Researcher: Which surface of the target does this nanobody cover?

Modeller: A mostly helical face of an Hpt domain-containing protein from Chitinophaga, where hydrophobic and aromatic side chains lie among acidic ones. Every structure and binding outcome here is computed, not measured.

Researcher: The target sequence is: MEKASSTSFEFRHQALDVAYLQRLYQHEPSYAFDMFDGFLREIGARIAQLGNAIAENNREQVKYYAHQLRAFTAIVGLTRIQSASERLESCSMAGSPDTIQQLFREISTGVGLSMQPVQMELERLRAFLQSRDL

The starting nanobody is: EVQLVESGGGLVQPGGSLRLSCAASGFNFDVARMSWVRQAPGKGLEWVATIYPFFDSTDYVDSVKGRFTISRDNAKKSLYLQMNSLRAEDTAVYYCAKVLYIGGEWTIDYRGQGTLVTVSS

The predicted pose of the binder on its target:
């Protein structure tokens, strides 16, 4: 249980790259809250956009959405999925359909497994920020 | 130390255009929600526009929608406000603001010294 009187917020969910998150947000939990909330609101649409681009064999759009996912996954500390998004971006134009589908499945599955960890940290952020009056 | 330095204000005629800039330092600009606020002579602060990192999201006060565009350049750590079709009521000191979430609300943490925009014939 998170103490309301803590003077700083520390990321702790082991499914997330907490060392990376600590460096990214430093002492600004308000921005982490904004990013975690935004990720949860937007990630479903971004995965769907990538899936549609793959289904339409629109390789330029695959590259574009994979590039966007690098940033979206990084801001919540999903660095393994960020790496998968980078690999998909790199092979989007010339990669085989099988490789593209395998990377998409890796990204989709990884994001799905990460939704609860991200939600749990968001709620810890929310509680921390709301307990700070002033 | 957080620093926000606005520039680009000046005297313009009604219907004219002006582009404001804000150089930011002392915090991680790339993940920050940033705003422009303004203060007309003899009035309080009015929120003008907000831009979010990463989500292609912006919000504007109704009186400037369609005329003003907020943008950012994370590589340059800079915030911008393009102001078109300026009106006399846009006359104000414009401030770049770093905001934070406290007590359930987003509030101004820091703002710069401001840059004066005067819209007059």
């Amino acid at each position: 249980m998170e103490k309301a009187s803590s003077t700083s917020f520390e990321f702790r969910h082991q499914a997330l790259d907490v060392a990376y998150l600590q460096r990214l947000y430093q002492h600004e939990p308000s921005y982490a809250f904004d990013m975690f909330d935004g990720f949860l609101r937007e990630i479903g649409a971004r995965i769907a956009q990538l899936g549609n681009a793959i289904a339409e064999n629109n390789r330029e759009q695959v590259k574009y959405y994979a590039h966007q996912l690098r940033a979206f996954t990084a801001i919540v500390g999903l660095t393994r999925i960020q790496s998968a998004s980078e690999r998909l971006e790199s092979c989007s134009m010339a990669g085989s359909p099988d490789t593209i589908q395998q990377l998409f499945r890796e990204i989709s599955t990884g994001v799905g497994l990460s939704m609860q960890p991200v939600q749990m940290e968001l709620e810890r952020l929310r509680a921390f920020l709301q307990s700070r009056d002033l | 130390e957080v620093q926000l330095v606005e520039s680009g204000g000046g005297l313009v005629q009604p219907g004219g255009s002006l582009r404001l800039s804000c150089a930011a330092s002392g915090f991680n600009f790339d993940v920050a929600r940033m705003s422009w606020v303004r203060q007309a002579p003899g009035k309080g602060l009015e929120w003008v526009a907000t831009i979010y990192p990463f989500f292609d999201s912006t919000d504007y006060v109704d009186s400037v929608k369609g005329r003003f565009t907020i943008s950012r350049d994370n590589a340059k750590k800079s915030l911008y406000l393009q102001m078109n079709s300026l009106r006399a009521e846009d006359t104000a000191v414009y401030y770049c603001a770093k905001v934070l979430y406290i007590g359930g609300e987003w509030t101004i943490d820091y703002r710069g010294q401001g840059t004066l925009v005067t819209v007059s014939s």

Numbering runs sequentially along each chain, without an antibody scheme. How do the two meet?

Modeller: In the binder's CDR1, V31 and A32 rest against target Y31, and R33 forms a salt bridge with target D34. In CDR2, P53, F54 and F55 together cover target M35, E42, A71, F72 and I75. CDR3 reaches target E28, S30, Y31, D34, L129 and L134.

Researcher: With that design as the baseline, what does the binder mutation Y101G do?

Modeller: It ranks lower. In CDR3, Y101 lies against target L129 and makes a backbone hydrogen bond to target S30. The glycine variant cannot be placed reliably. Removing the side chain probably costs packing and makes the loop more flexible.

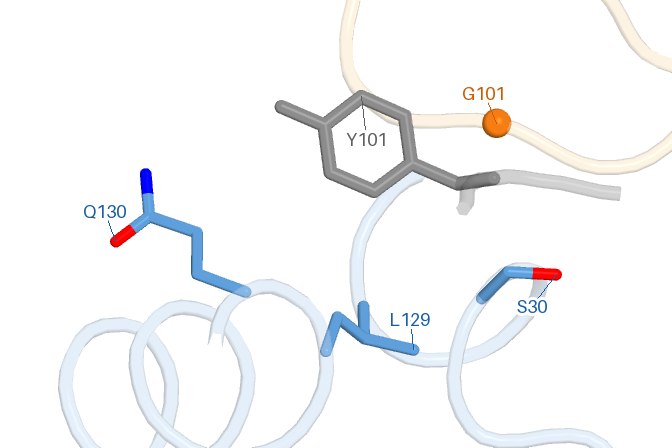
Y101G is shown with the old side chain in gray, the new residue in orange, and target S30, L129 and Q130 in blue. Here and below, any dashes link polar atoms that lie close in one sampled model; the description keeps to bonds found in a majority of the models.

Researcher: What about V31W+A32L+Y101F?

Modeller: Predicted binding is reduced, so the start remains the baseline. Binder V31 nestles among target L24, Y25 and Y31, with A32 beside it. Larger side chains may crowd that spot, while Y101F removes a hydroxyl in CDR3. No dependable pose emerges, and the effects cannot be separated.

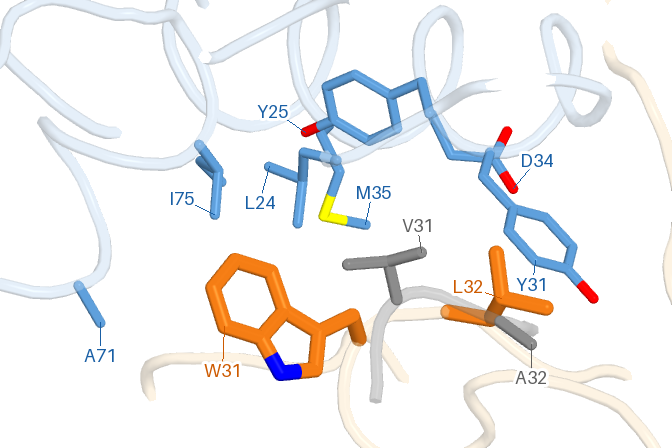
V31W and A32L are shown near target L24, Y25, Y31 and M35.

Researcher: How does P53A+F54L+Y101N fare?

Modeller: It ranks far higher and becomes the baseline. In CDR2, P53 packed against target M35, which A53 only grazes. L54 keeps the phenylalanine's contact with M35 but trades target A71 and I75 for G38 and F72. In CDR3, N101 retains the contacts with target S30 and L129 and adds a backbone hydrogen bond to target R132.

Binder R33, L100 and I102 also gain packing against target Y31, E28 and R132, respectively. Smaller side chains may let the loops settle more closely, though no single mutation can take the credit.

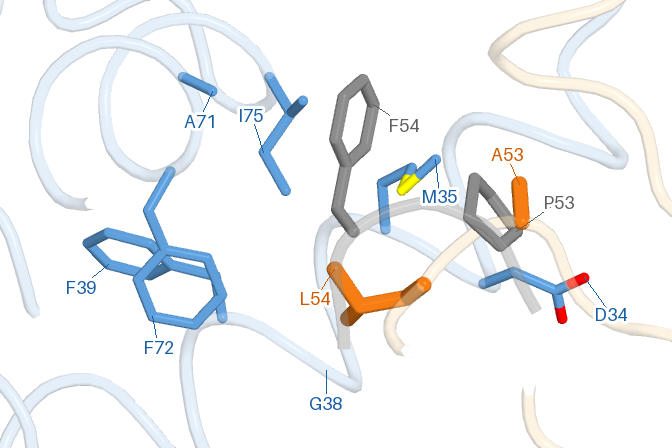
F54L and P53A are shown with target M35, G38, A71, F72 and I75.

Researcher: On that baseline, what comes of R33N+L54I+I102N?

Modeller: Predicted affinity is far lower, with no trustworthy pose. Binder R33 pairs with target D34, and the short, neutral asparagine cannot form that salt bridge. L54I moves a branch point beside target M35, G38 and F72, while I102N makes polar a side chain that lay against target R132 and D133. Any of these could contribute.

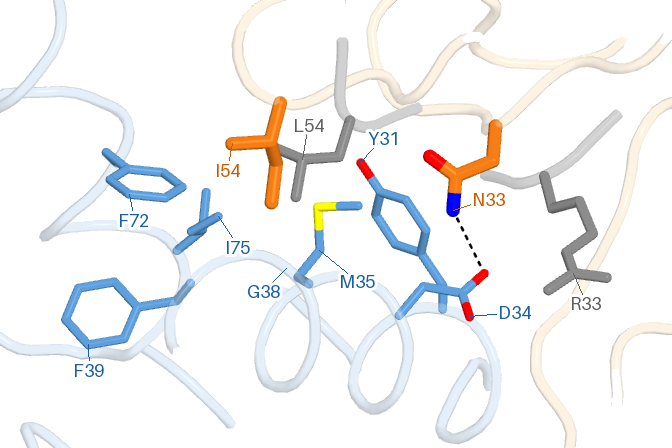
L54I and R33N are shown with target Y31, D34, M35 and F72.

Researcher: And V99W?

Modeller: It ranks lower. In CDR3, V99 makes a backbone hydrogen bond to target Y31, whereas tryptophan merely brushes that residue. Binder R33 and W106 lose their packing against the same tyrosine, suggesting that the bulky ring disturbs the whole cluster.

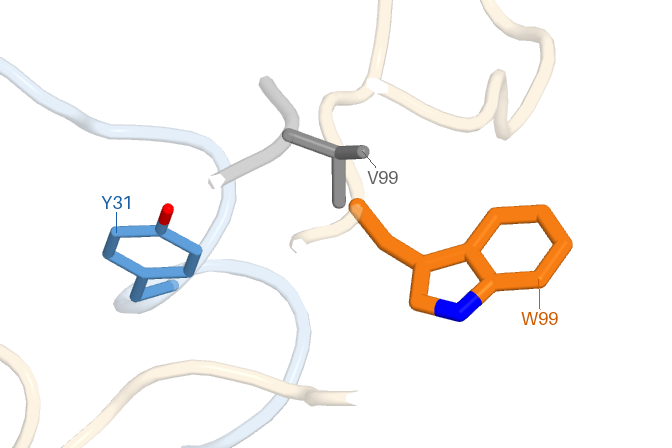
V99W is shown beside target Y31.

Researcher: What happens with G103K?

Modeller: Predicted binding is essentially unchanged, and the baseline keeps glycine. Both residues hydrogen-bond from CDR3 to target L129, backbone to backbone, which requires no particular side chain. Binder G104 loses its own bond to L129, and I102 loses contact with target D133, at no evident net cost.

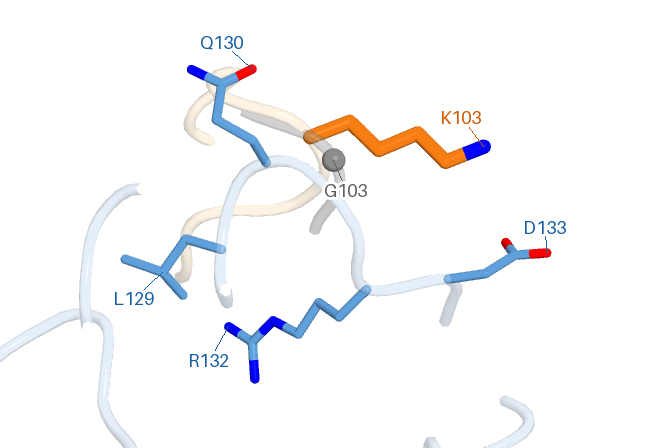
G103K is shown with target L129, Q130, R132 and D133.

Researcher: Where does Y52N+F55H+G104A rank?

Modeller: Far lower. In the baseline's CDR2, Y52 skims target D34 and F55 lies against target E42 and F72, while G104 in CDR3 bonds to the backbone of target L129. The variant's placement is uncertain. Histidine may pack less well than phenylalanine, or alanine may restrict the loop, but this round isolates neither.

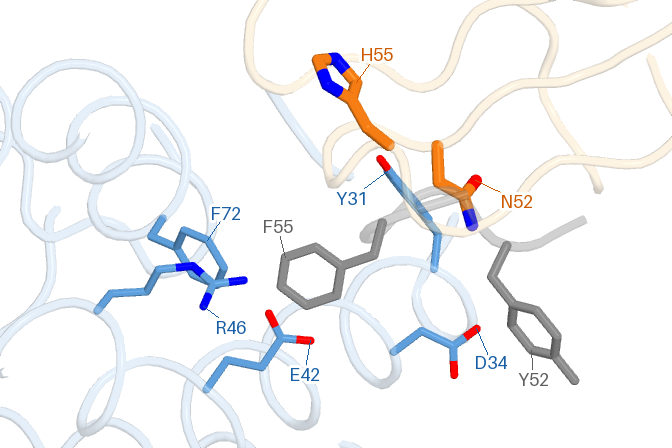
F55H and Y52N are shown with target D34, E42 and F72.

Researcher: What is the result for V31P+L100I+W106R?

Modeller: Predicted binding is sharply reduced, and no convincing complex forms in the prediction. Binder V31 contacts target L24, Y25, Y31 and M35. In CDR3, L100 meets target E28, and W106 spans target S30, Y31 and D34. Proline constrains the backbone, isoleucine changes the side chain's shape, and arginine replaces a broad ring with a flexible, charged group, so packing could suffer at each site.

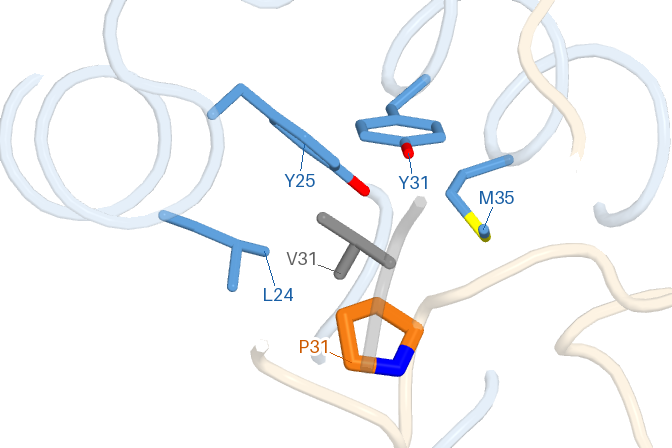
V31P is shown among target L24, Y25, Y31 and M35.

Researcher: How about D30R+V31L+F55D?

Modeller: This ranks far below the baseline, without a reliable pose. D30R reverses a CDR1 charge at the edge of target M35, and V31L enlarges the neighbouring side chain. F55D removes the ring against target F72 and would put a negative charge near target E42. Repulsion is plausible, though its share of the loss is unknown.

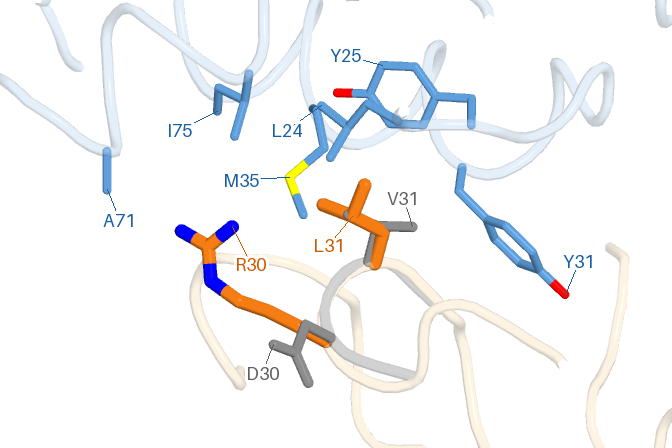
V31L and D30R are laid onto the earlier design's pose, near target L24, Y25, Y31 and M35.

Researcher: What does R33L do alone?

Modeller: Predicted affinity is much lower. This CDR1 arginine both leans on target Y31 and forms the salt bridge with target D34. Leucine offers hydrocarbon but no charge. Its contacts cannot be assigned with confidence, but the likely lesson is that this position needs arginine's reach and positive charge.

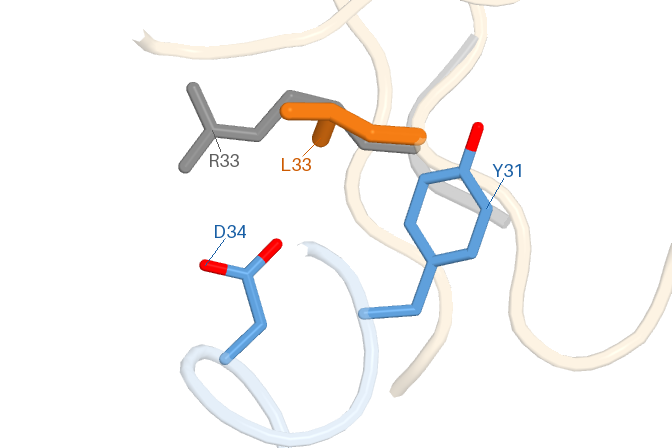
R33L is laid onto the earlier design's pose, beside target Y31 and D34.

Researcher: And F55G?

Modeller: It ranks far lower too, leaving the pose unresolved. Glycine has nothing to replace the ring lying against target E42 and F72. That packing appears important, which fits the losses in the rounds containing F55H and F55D.

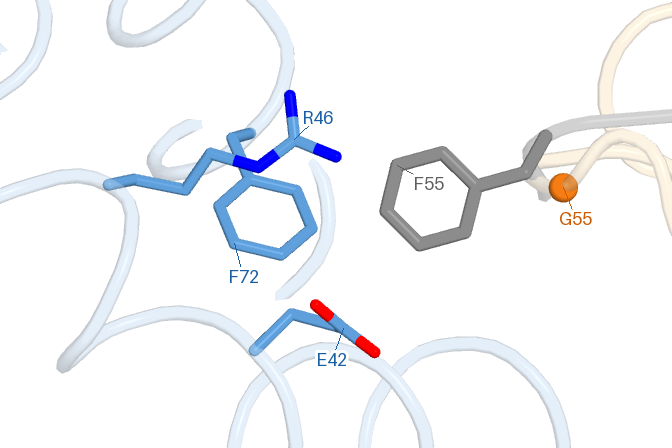
F55G is laid onto the earlier design's pose, with target E42, R46 and F72.

Researcher: How does V99T compare?

Modeller: Predicted binding is greatly reduced, and there is no firm pose. Threonine is about the size of valine and could make the same backbone hydrogen bond to target Y31, so the contacts do not explain the loss. Together with V99W, it suggests a preference for a small, nonpolar side chain.

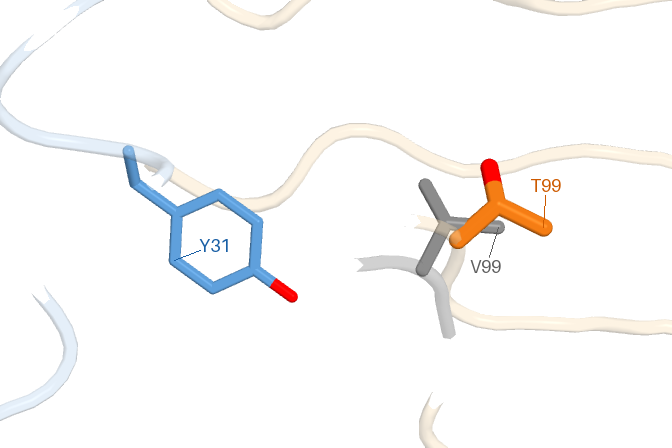
V99T is laid onto the earlier design's pose, next to target Y31.

Researcher: What follows from A53Y?

Modeller: A much lower rank. Tyrosine packs against target M35, which alanine hardly reached, but binder L54 loses M35 and picks up target A71. The large ring may displace its CDR2 neighbour, so a new contact need not be a net gain.

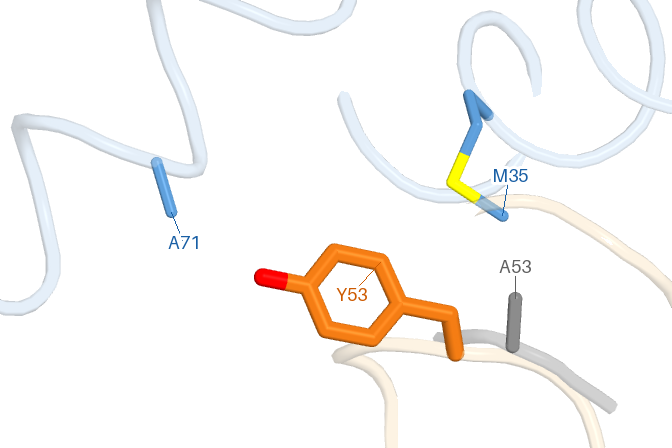
A53Y is shown with target M35 and A71.

Researcher: What about G103T?

Modeller: Predicted affinity is far lower. Glycine bonds to the backbone of target L129, and the threonine variant has no credible placement. Since lysine is tolerated here, merely having a side chain cannot be the trouble. Threonine branches right next to the backbone, which may not suit this loop's shape.

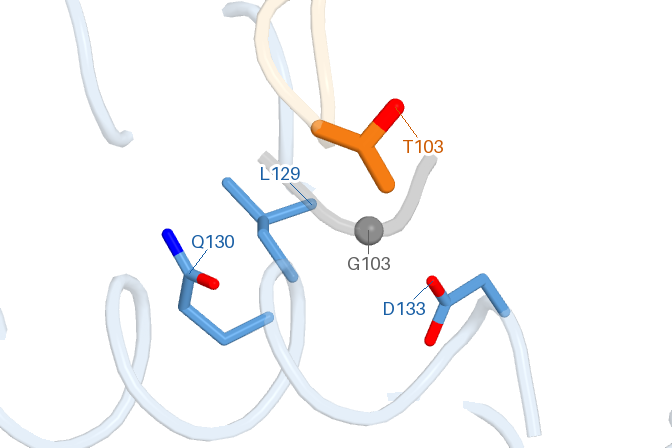
G103T is laid onto the earlier design's pose, with target L129, Q130 and D133.

Researcher: How does F27M+F55H+I102L turn out?

Modeller: It ranks far lower, and its binding geometry is unclear. In CDR1, F27 has only a glancing contact with target Q26. I102L reshapes the binder's side chain beside target R132 and D133, and F55H puts a more polar ring by target E42 and F72. Given F55G, position 55 is a reasonable suspect, but the others may matter too.

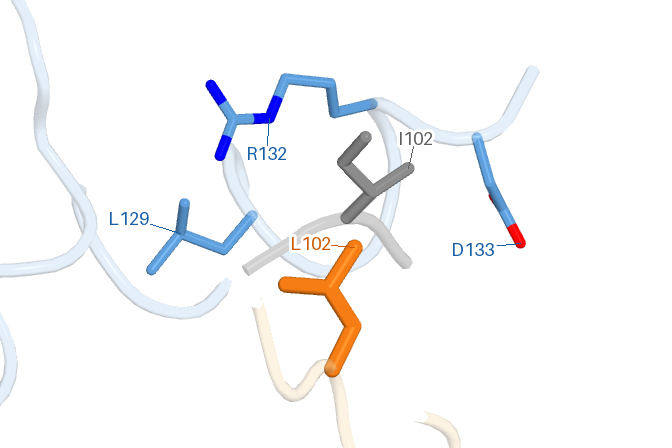
I102L is laid onto the earlier design's pose, near target L129, R132 and D133.

Researcher: And Y52R?

Modeller: Predicted binding is improved, and the mutation joins the baseline. Where tyrosine only skimmed target D34, arginine packs against it and forms a salt bridge, alongside the one from binder R33. Binder L54 also gains target A71, and F55 gains target F39. The new charge lies close to target R41, but the gains apparently outweigh any repulsion.

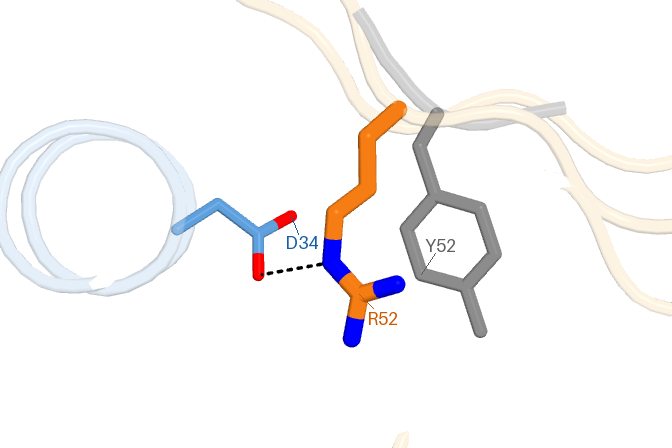
Y52R is shown beside target D34.

Researcher: Which design ranks highest overall?

Modeller: The one carrying Y52R+P53A+F54L+Y101N. It ranks far above the start, and its interface is predicted with confidence.

Its sequence is: EVQLVESGGGLVQPGGSLRLSCAASGFNFDVARMSWVRQAPGKGLEWVATIRALFDSTDYVDSVKGRFTISRDNAKKSLYLQMNSLRAEDTAVYYCAKVLNIGGEWTIDYRGQGTLVTVSS

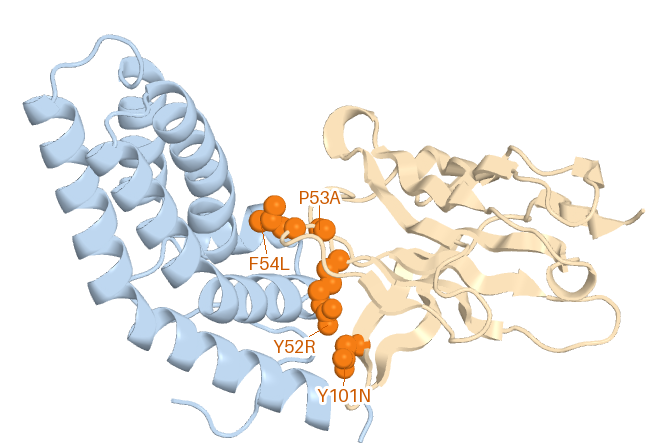
The final complex is shown with the target in pale blue, the binder in pale orange, and side chains that differ from the start as orange spheres.

Researcher: What does this target want from a binder?

Modeller: The predictions favor arginines at binder positions 33 and 52, both paired with target D34. They also favor hydrophobic cover over target M35, F72 and I75, supplied by binder L54 and F55, with a small residue at 53. Around target Y31, they favor keeping the binder's compact V31, A32 and V99 and its broad W106 ring. In CDR3, the preferred design has N101, G103 and G104 making backbone hydrogen bonds among target S30, L129 and R132. Support for the choices at 31, 32, 54, 104 and 106, and for asparagine at 101, comes only from contacts and combined mutations.

The predictions argue against removing the binder's charge at 33 or its ring at 55, adding bulk at 53 or 99, putting glycine at 101, and putting threonine at 99 or 103.